Student: The target is an archaeal ACT domain-containing protein: MGMVESYRATIEWVGPAKLGTILLSAASRPGCSANLIETGGEVRLIVTIEDESIQSLRDTVDDLMVALADIEENDQ

The starting minibinder is: MELEIKIKMKSNIKIIREIFRELFDFLDKNFGEKSIKVKFEIITDSLEKAIESLEKLIEQIENLKKKGIKYNEKDLEKIKKELEKLKKLQ

Computed backbone of the complex, before any changes:
Amino acid sequence: MGMVESYRATIEWVGPAKLGTILLSAASRPGCSANLIETGGEVRLIVTIEDESIQSLRDTVDDLMVALADIEENDQ
Amino acid sequence: MELEIKIKMKSNIKIIREIFRELFDFLDKNFGEKSIKVKFEIITDSLEKAIESLEKLIEQIENLKKKGIKYNEKDLEKIKKELEKLKKLQ
Repeated sequence: MGMVESYRATIEWVGPAKLGTILLSAASRPGCSANLIETGGEVRLIVTIEDESIQSLRDTVDDLMVALADIEENDQ
Repeated sequence: MELEIKIKMKSNIKIIREIFRELFDFLDKNFGEKSIKVKFEIITDSLEKAIESLEKLIEQIENLKKKGIKYNEKDLEKIKKELEKLKKLQ
């Protein structure tokens, strides 16, 4: 009989709208639910990931973070 | 285990990824088969807030030990190394 397993990650990013639009596109991937919201002259990207496997959650978040980090690095 | 992680960031996504990887490896290895609920929040609007968040996260893990929940101290040291990396940037 299995234990209750519930894993959720919410990744929020705040920054300029142009970069936010690019990040939203990268975050629109399997396992991720992404939204972009205007917040006082900036935008807020909210990515929610839910999974029943901790390894699957880790892999999904890691892949997402690699993609976002690459975009951030290229923008600088 | 029931786990909720919230990450709020403005920059330094590569660094936050490294922290997340170490945290997840620790949780999977030490708590994956346990019936516990943990919630972590990491805020990296600034270097100071990132350090504060990681210090609070480490304290949360150490408080579990005080409640009788066991984990490998060497695995926690990996997370503490990420804290030391952040402090060197200060």

All structures and binding effects here are computed, not measured.

If we introduce I5→V, should we expect the binder to improve?

Tutor: No, expect a large decline. In the binder's first strand, both residues make backbone hydrogen bonds to target R8 and T10. The contacts don't explain the drop; the shorter valine may support the binder's own core less well.

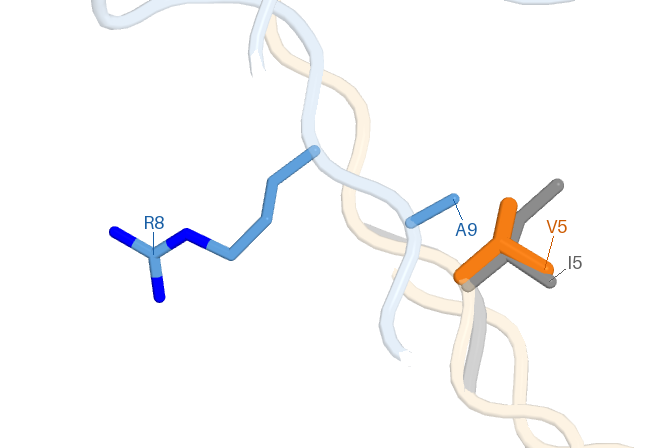
I5→V beside target R8 and A9, with the old side chain gray, the new one orange and target residues blue. In every panel, a dashed line is a polar contact in that particular model; a bond that most other predictions lack is treated as absent in the text.

Student: Gain, loss or no change from I7→F?

Tutor: A large predicted loss. This strand position still pairs with target T10 and E12 and rests against I11. With those contacts intact, poor accommodation of the bulky ring is only a guess.

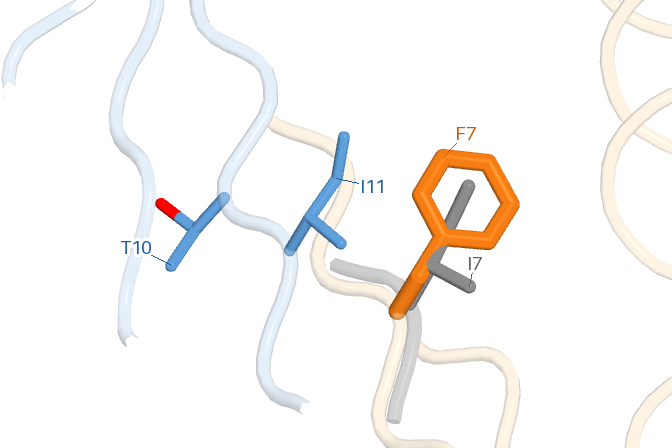
I7→F beside target T10 and I11.

Student: Is binding stronger or weaker with D25→H?

Tutor: Weaker, as modelled. Aspartate in the binder's first helix forms a salt bridge with target R58, while histidine finds no lasting partner. That alone doesn't establish the lost bridge as the cause.

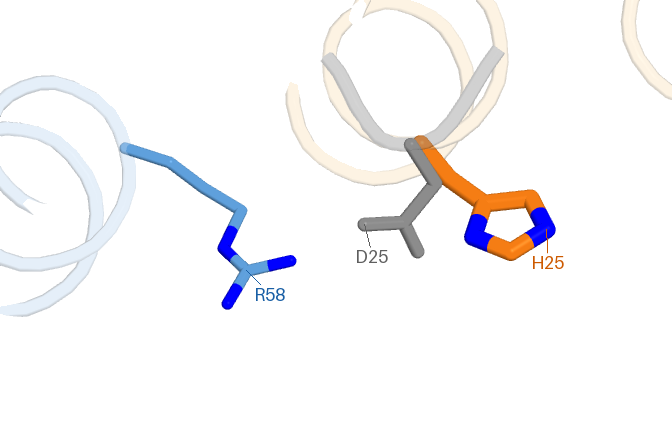
D25→H near target R58.

Student: Is the L3→W variant worse at binding than the parent sequence?

Tutor: Yes, it is predicted to be much worse. Tryptophan keeps leucine's contact with target Y7 and reaches I54, but loses the backbone hydrogen bond to target S6. Its bulk may disturb the strand pairing.

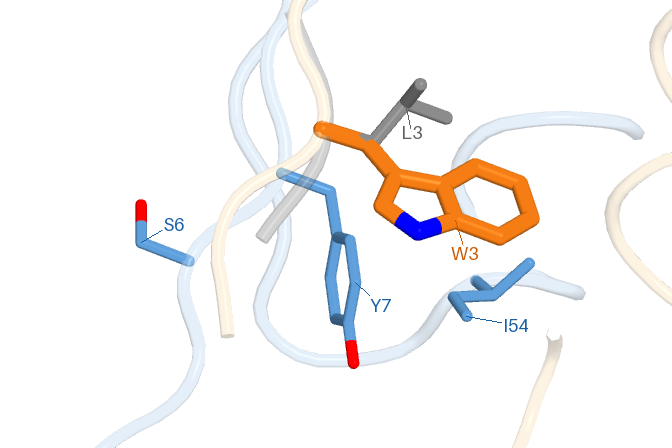
L3→W among target S6, Y7 and I54.

Student: True or false: I13→V changes binding very little.

Tutor: False; predicted binding deteriorates. This helix isoleucine touches target M65, L68, A69 and E72, and its backbone bonds to E72. Valine retains only M65 and A69, suggesting it is too short. Binder M9 and K10 also lose contacts with target W13.

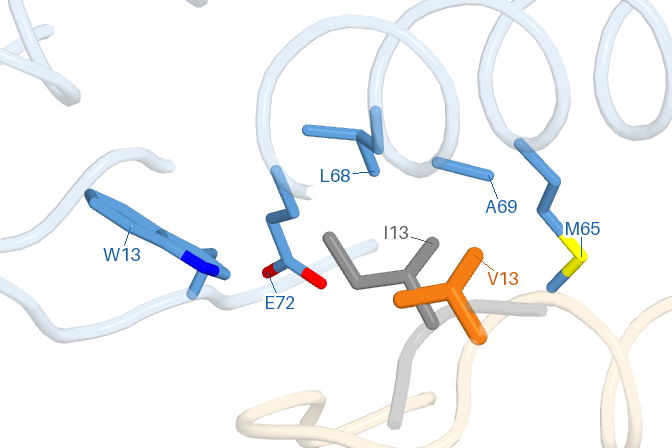
I13→V among target W13, M65, L68, A69 and E72.

Student: Should we expect F24→Y to improve the binder?

Tutor: No, expect a steep decline. From the helix, phenylalanine lies against target I54, L57 and R58; tyrosine loses L57. Its hydroxyl may be unwelcome in this largely nonpolar patch.

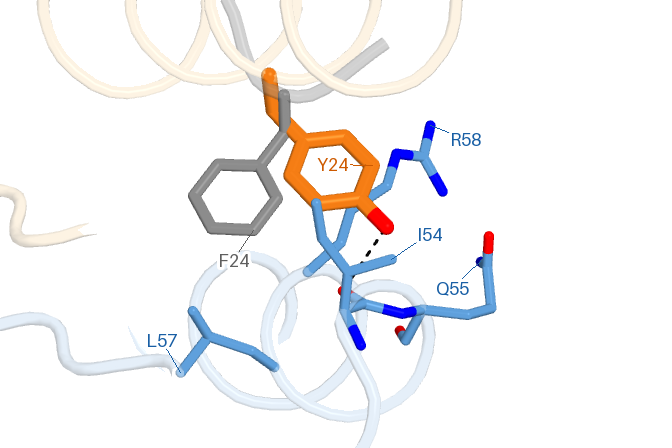
F24→Y beside target I54, Q55, L57 and R58.

Student: Gain, loss or no change from K10→R?

Tutor: A predicted gain, so this becomes the parent sequence. The loop residue keeps its backbone hydrogen bond to target W13, adding contact with V14 and a salt bridge with E42. Arginine's longer reach and broad charged tip probably suit that acidic partner.

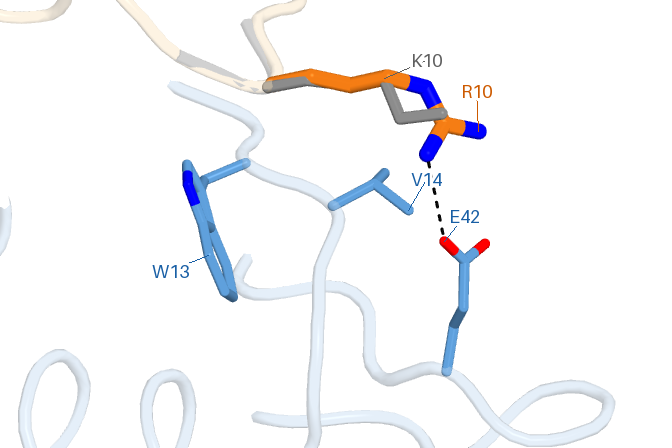
K10→R with target W13, V14 and E42.

Student: Which word fits binding after S11→G: stronger or weaker?

Tutor: Weaker, by prediction. Both loop residues only graze the target, but with glycine, binder R10 loses its backbone bond to target W13. Extra flexibility may unsettle the loop.

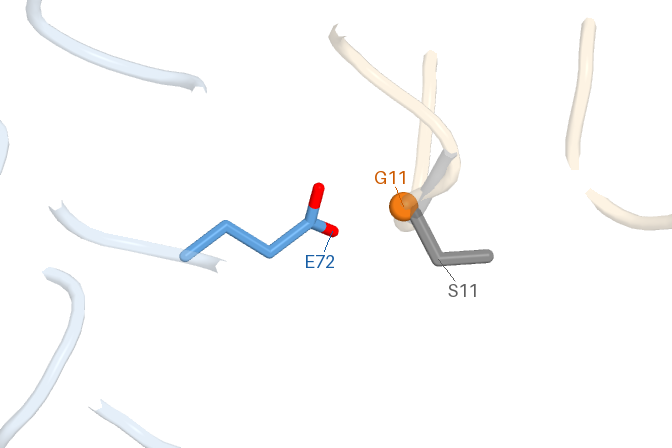
S11→G near target E72.

Student: Does G32→I bind worse than the parent sequence?

Tutor: Yes, worse in the model. The loop glycine only brushes target Y7, whereas isoleucine settles against target I54. However, binder E2 loses target V4, and binder D25 its bridge to target R58. A branched side chain may strain a loop that suits glycine.

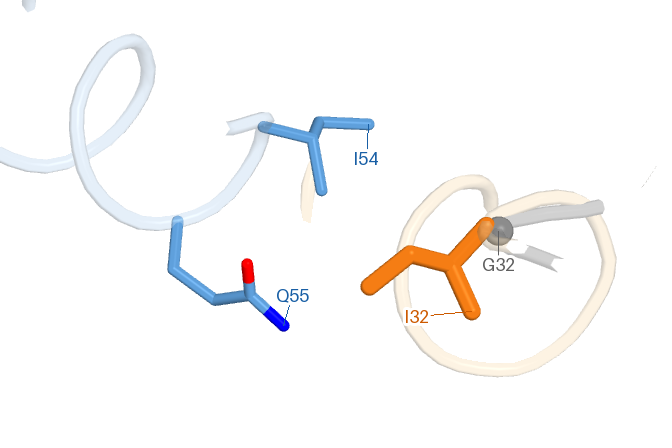
G32→I beside target I54 and Q55.

Student: True or false: E2→K makes little difference to binding.

Tutor: False; expect weaker binding. This strand position trades target V4 for E5 and Y7 and makes a backbone bond to target S6. Binder M1 and L3 lose their own bonds to S6, suggesting that the pairing shifts unfavorably.

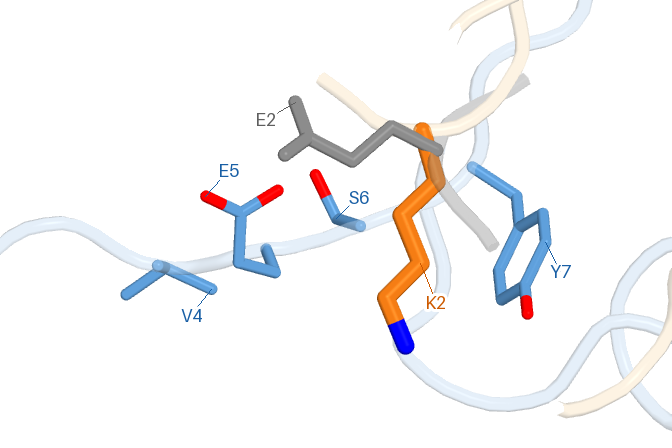
E2→K alongside target V4, E5, S6 and Y7.

Student: If we introduce M1→K, should we expect improvement?

Tutor: No, expect a decline. The terminal methionine lies against target Y7 and makes backbone bonds to V4 and S6. Lysine contacts only target E5, whose opposite charge may draw it out of position.

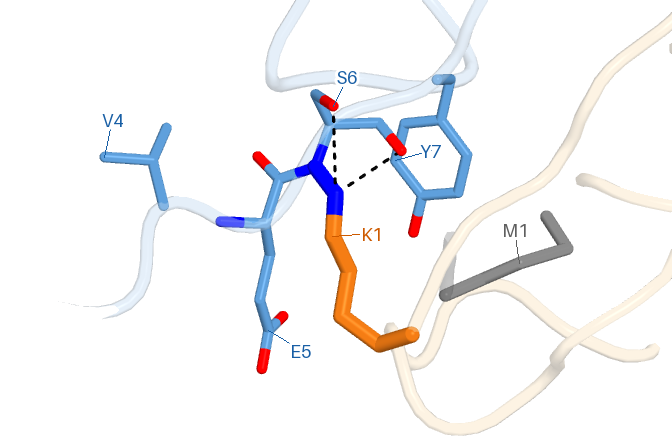
M1→K near target V4, E5, S6 and Y7, with the old binder overlaid on the new pose.

Student: Gain, loss or no change from D25→K?

Tutor: No meaningful change is predicted. The salt bridge to target R58 disappears, and lysine hardly meets that residue. The bridge therefore seems dispensable, which leaves histidine's earlier decline unexplained.

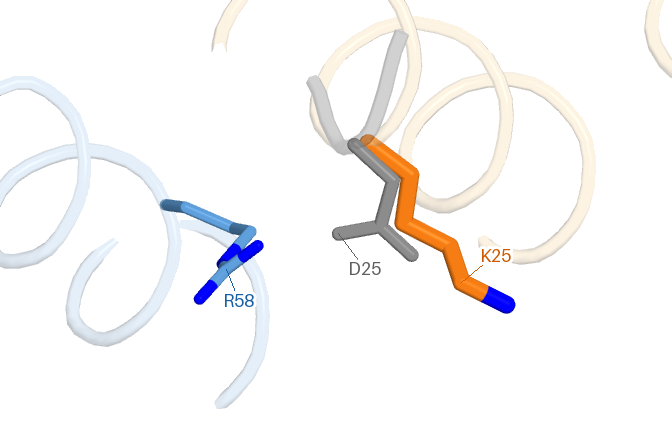
D25→K near target R58.

Student: Stronger or weaker with I13→L?

Tutor: Much weaker, as computed. Leucine only skims target M65 and A69, losing L68 and the backbone bond to E72. Together with the valine step, this suggests that the site needs both isoleucine's size and its branching pattern.

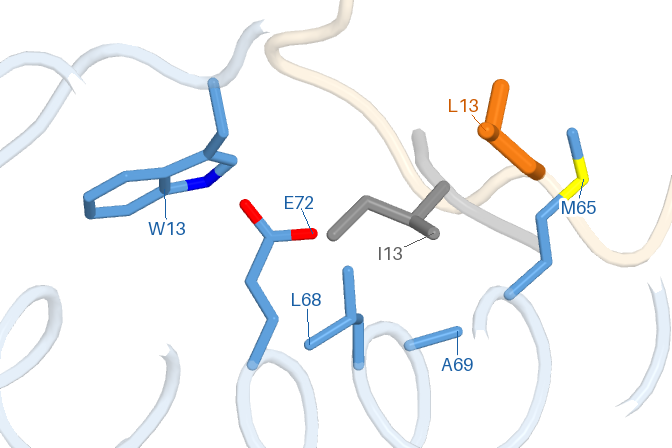
I13→L among target W13, M65, L68, A69 and E72.

Student: Is F24→M worse at binding than the parent sequence?

Tutor: No, it's predicted to be better, and the mutation is kept. In the parent sequence, phenylalanine contacts target L57 and R58; methionine contacts I54 and R58, and binder F20 also gains R58. A flexible nonpolar chain may fit more comfortably. Tyrosine has the same partners as methionine, so losing L57 cannot alone explain its decline.

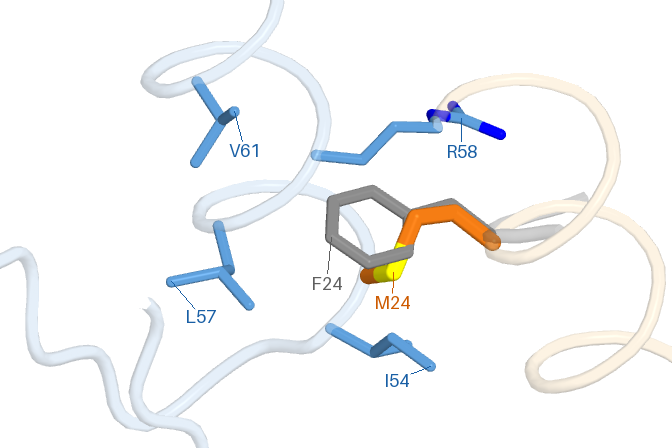
F24→M beside target I54, L57, R58 and V61.

Student: True or false: N12→Y leaves binding nearly unchanged.

Tutor: False; modelled binding deteriorates sharply. With asparagine, the loop backbone hydrogen-bonds to target E72, which tyrosine scarcely touches. The large ring may prevent the loop from presenting its backbone.

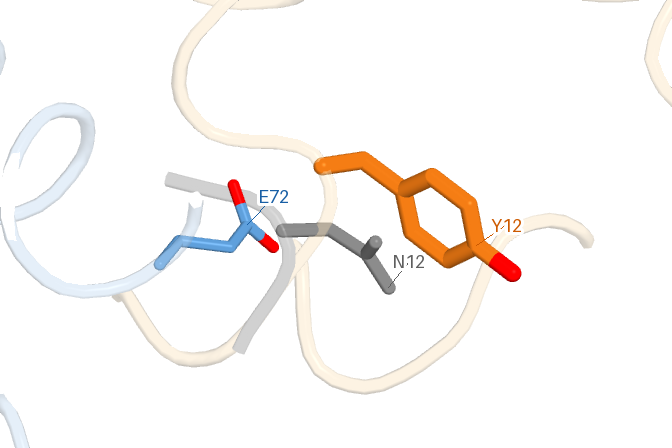
N12→Y near target E72.

Student: Should we expect the binder to improve with I16→A?

Tutor: Yes, improvement is expected, and the mutation joins the parent sequence. This helix position gives up most of its contact with target M65, while binder I7 gains M65 and binder I13 trades it for target W13. The small alanine may let its neighbors settle better, although binder K8 loses target E12 and binder R10 its bond to W13.

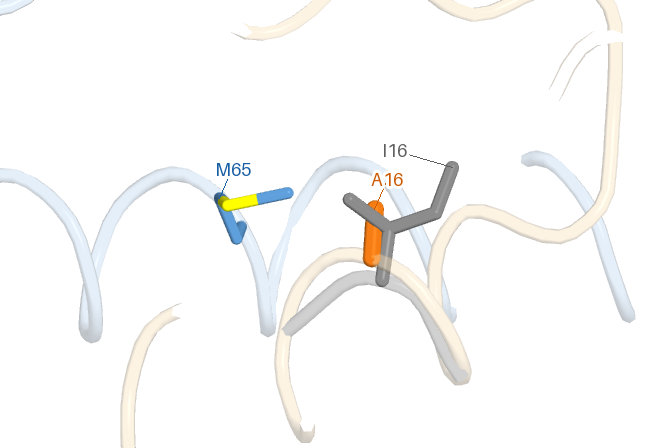
I16→A beside target M65.

Student: Gain, loss or no change from N12→G?

Tutor: Essentially no predicted change, so asparagine stays. Glycine preserves the backbone bond to target E72. Given the tyrosine result, that bond seems to matter more than asparagine's side chain.

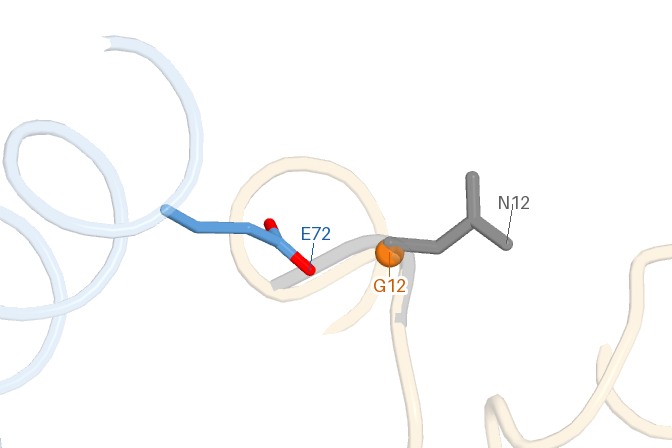
N12→G near target E72.

Student: Is binding stronger or weaker with M24→Q?

Tutor: Far weaker in the prediction. Glutamine still touches target R58, but loses the backbone bond to it and the contact with target I54. Binder D28 loses both partners too. Glutamine is close to methionine in size, so polarity is the likely problem, as with tyrosine.

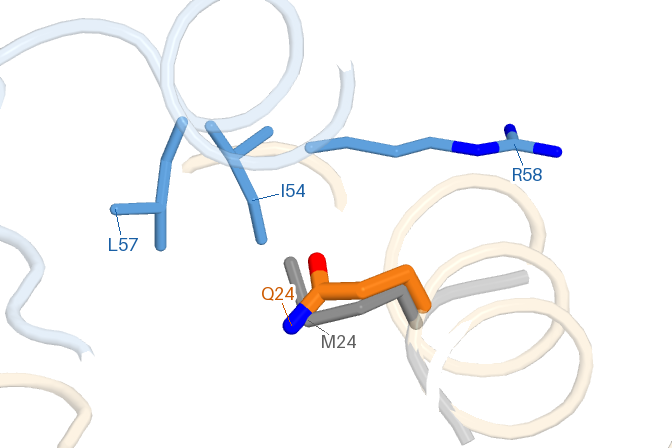
M24→Q beside target I54, L57 and R58.

Student: Which design comes out best overall?

Tutor: K10→R + I16→A + F24→M, which is predicted to bind far better than the start: MELEIKIKMRSNIKIAREIFRELMDFLDKNFGEKSIKVKFEIITDSLEKAIESLEKLIEQIENLKKKGIKYNEKDLEKIKKELEKLKKLQ

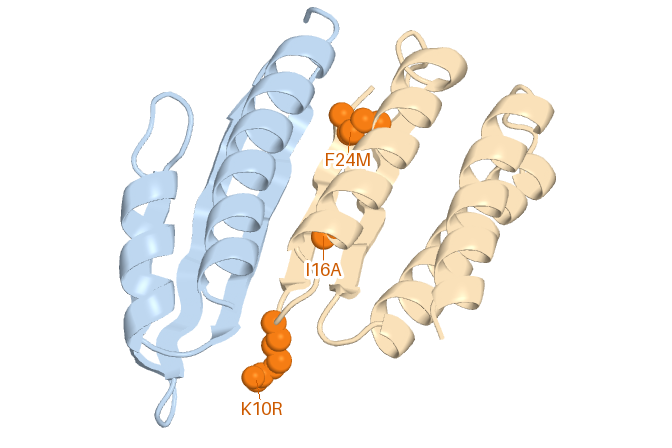
The final complex, with the target pale blue, the binder pale orange and the mutated side chains as orange spheres.

Student: What does this target want from a binder?

Tutor: The predictions favor a strand paired with the target's strand from S6 to V14, through the backbones of binder M1, L3, I5, I7 and M9. Keep these side chains nonpolar, and avoid large rings at 3 and 7, valine at 5, and lysine at 1 or 2.

In the binder's loop, they favor arginine at 10 to reach target E42, serine over glycine at 11, and a residue at 12, such as asparagine or glycine, that preserves the backbone bond to target E72.

Along the binder's helix, they favor isoleucine at 13 against target L68 and A69, a small alanine at 16, and flexible, nonpolar methionine at 24 against target I54 and R58. Binder R17 and R21 bridge to target D62, and binder F20 meets target V61, though these positions are untested. Binder position 25 tolerates either charge. Avoid histidine there, valine or leucine at 13, polar tips at 24, and isoleucine at 32.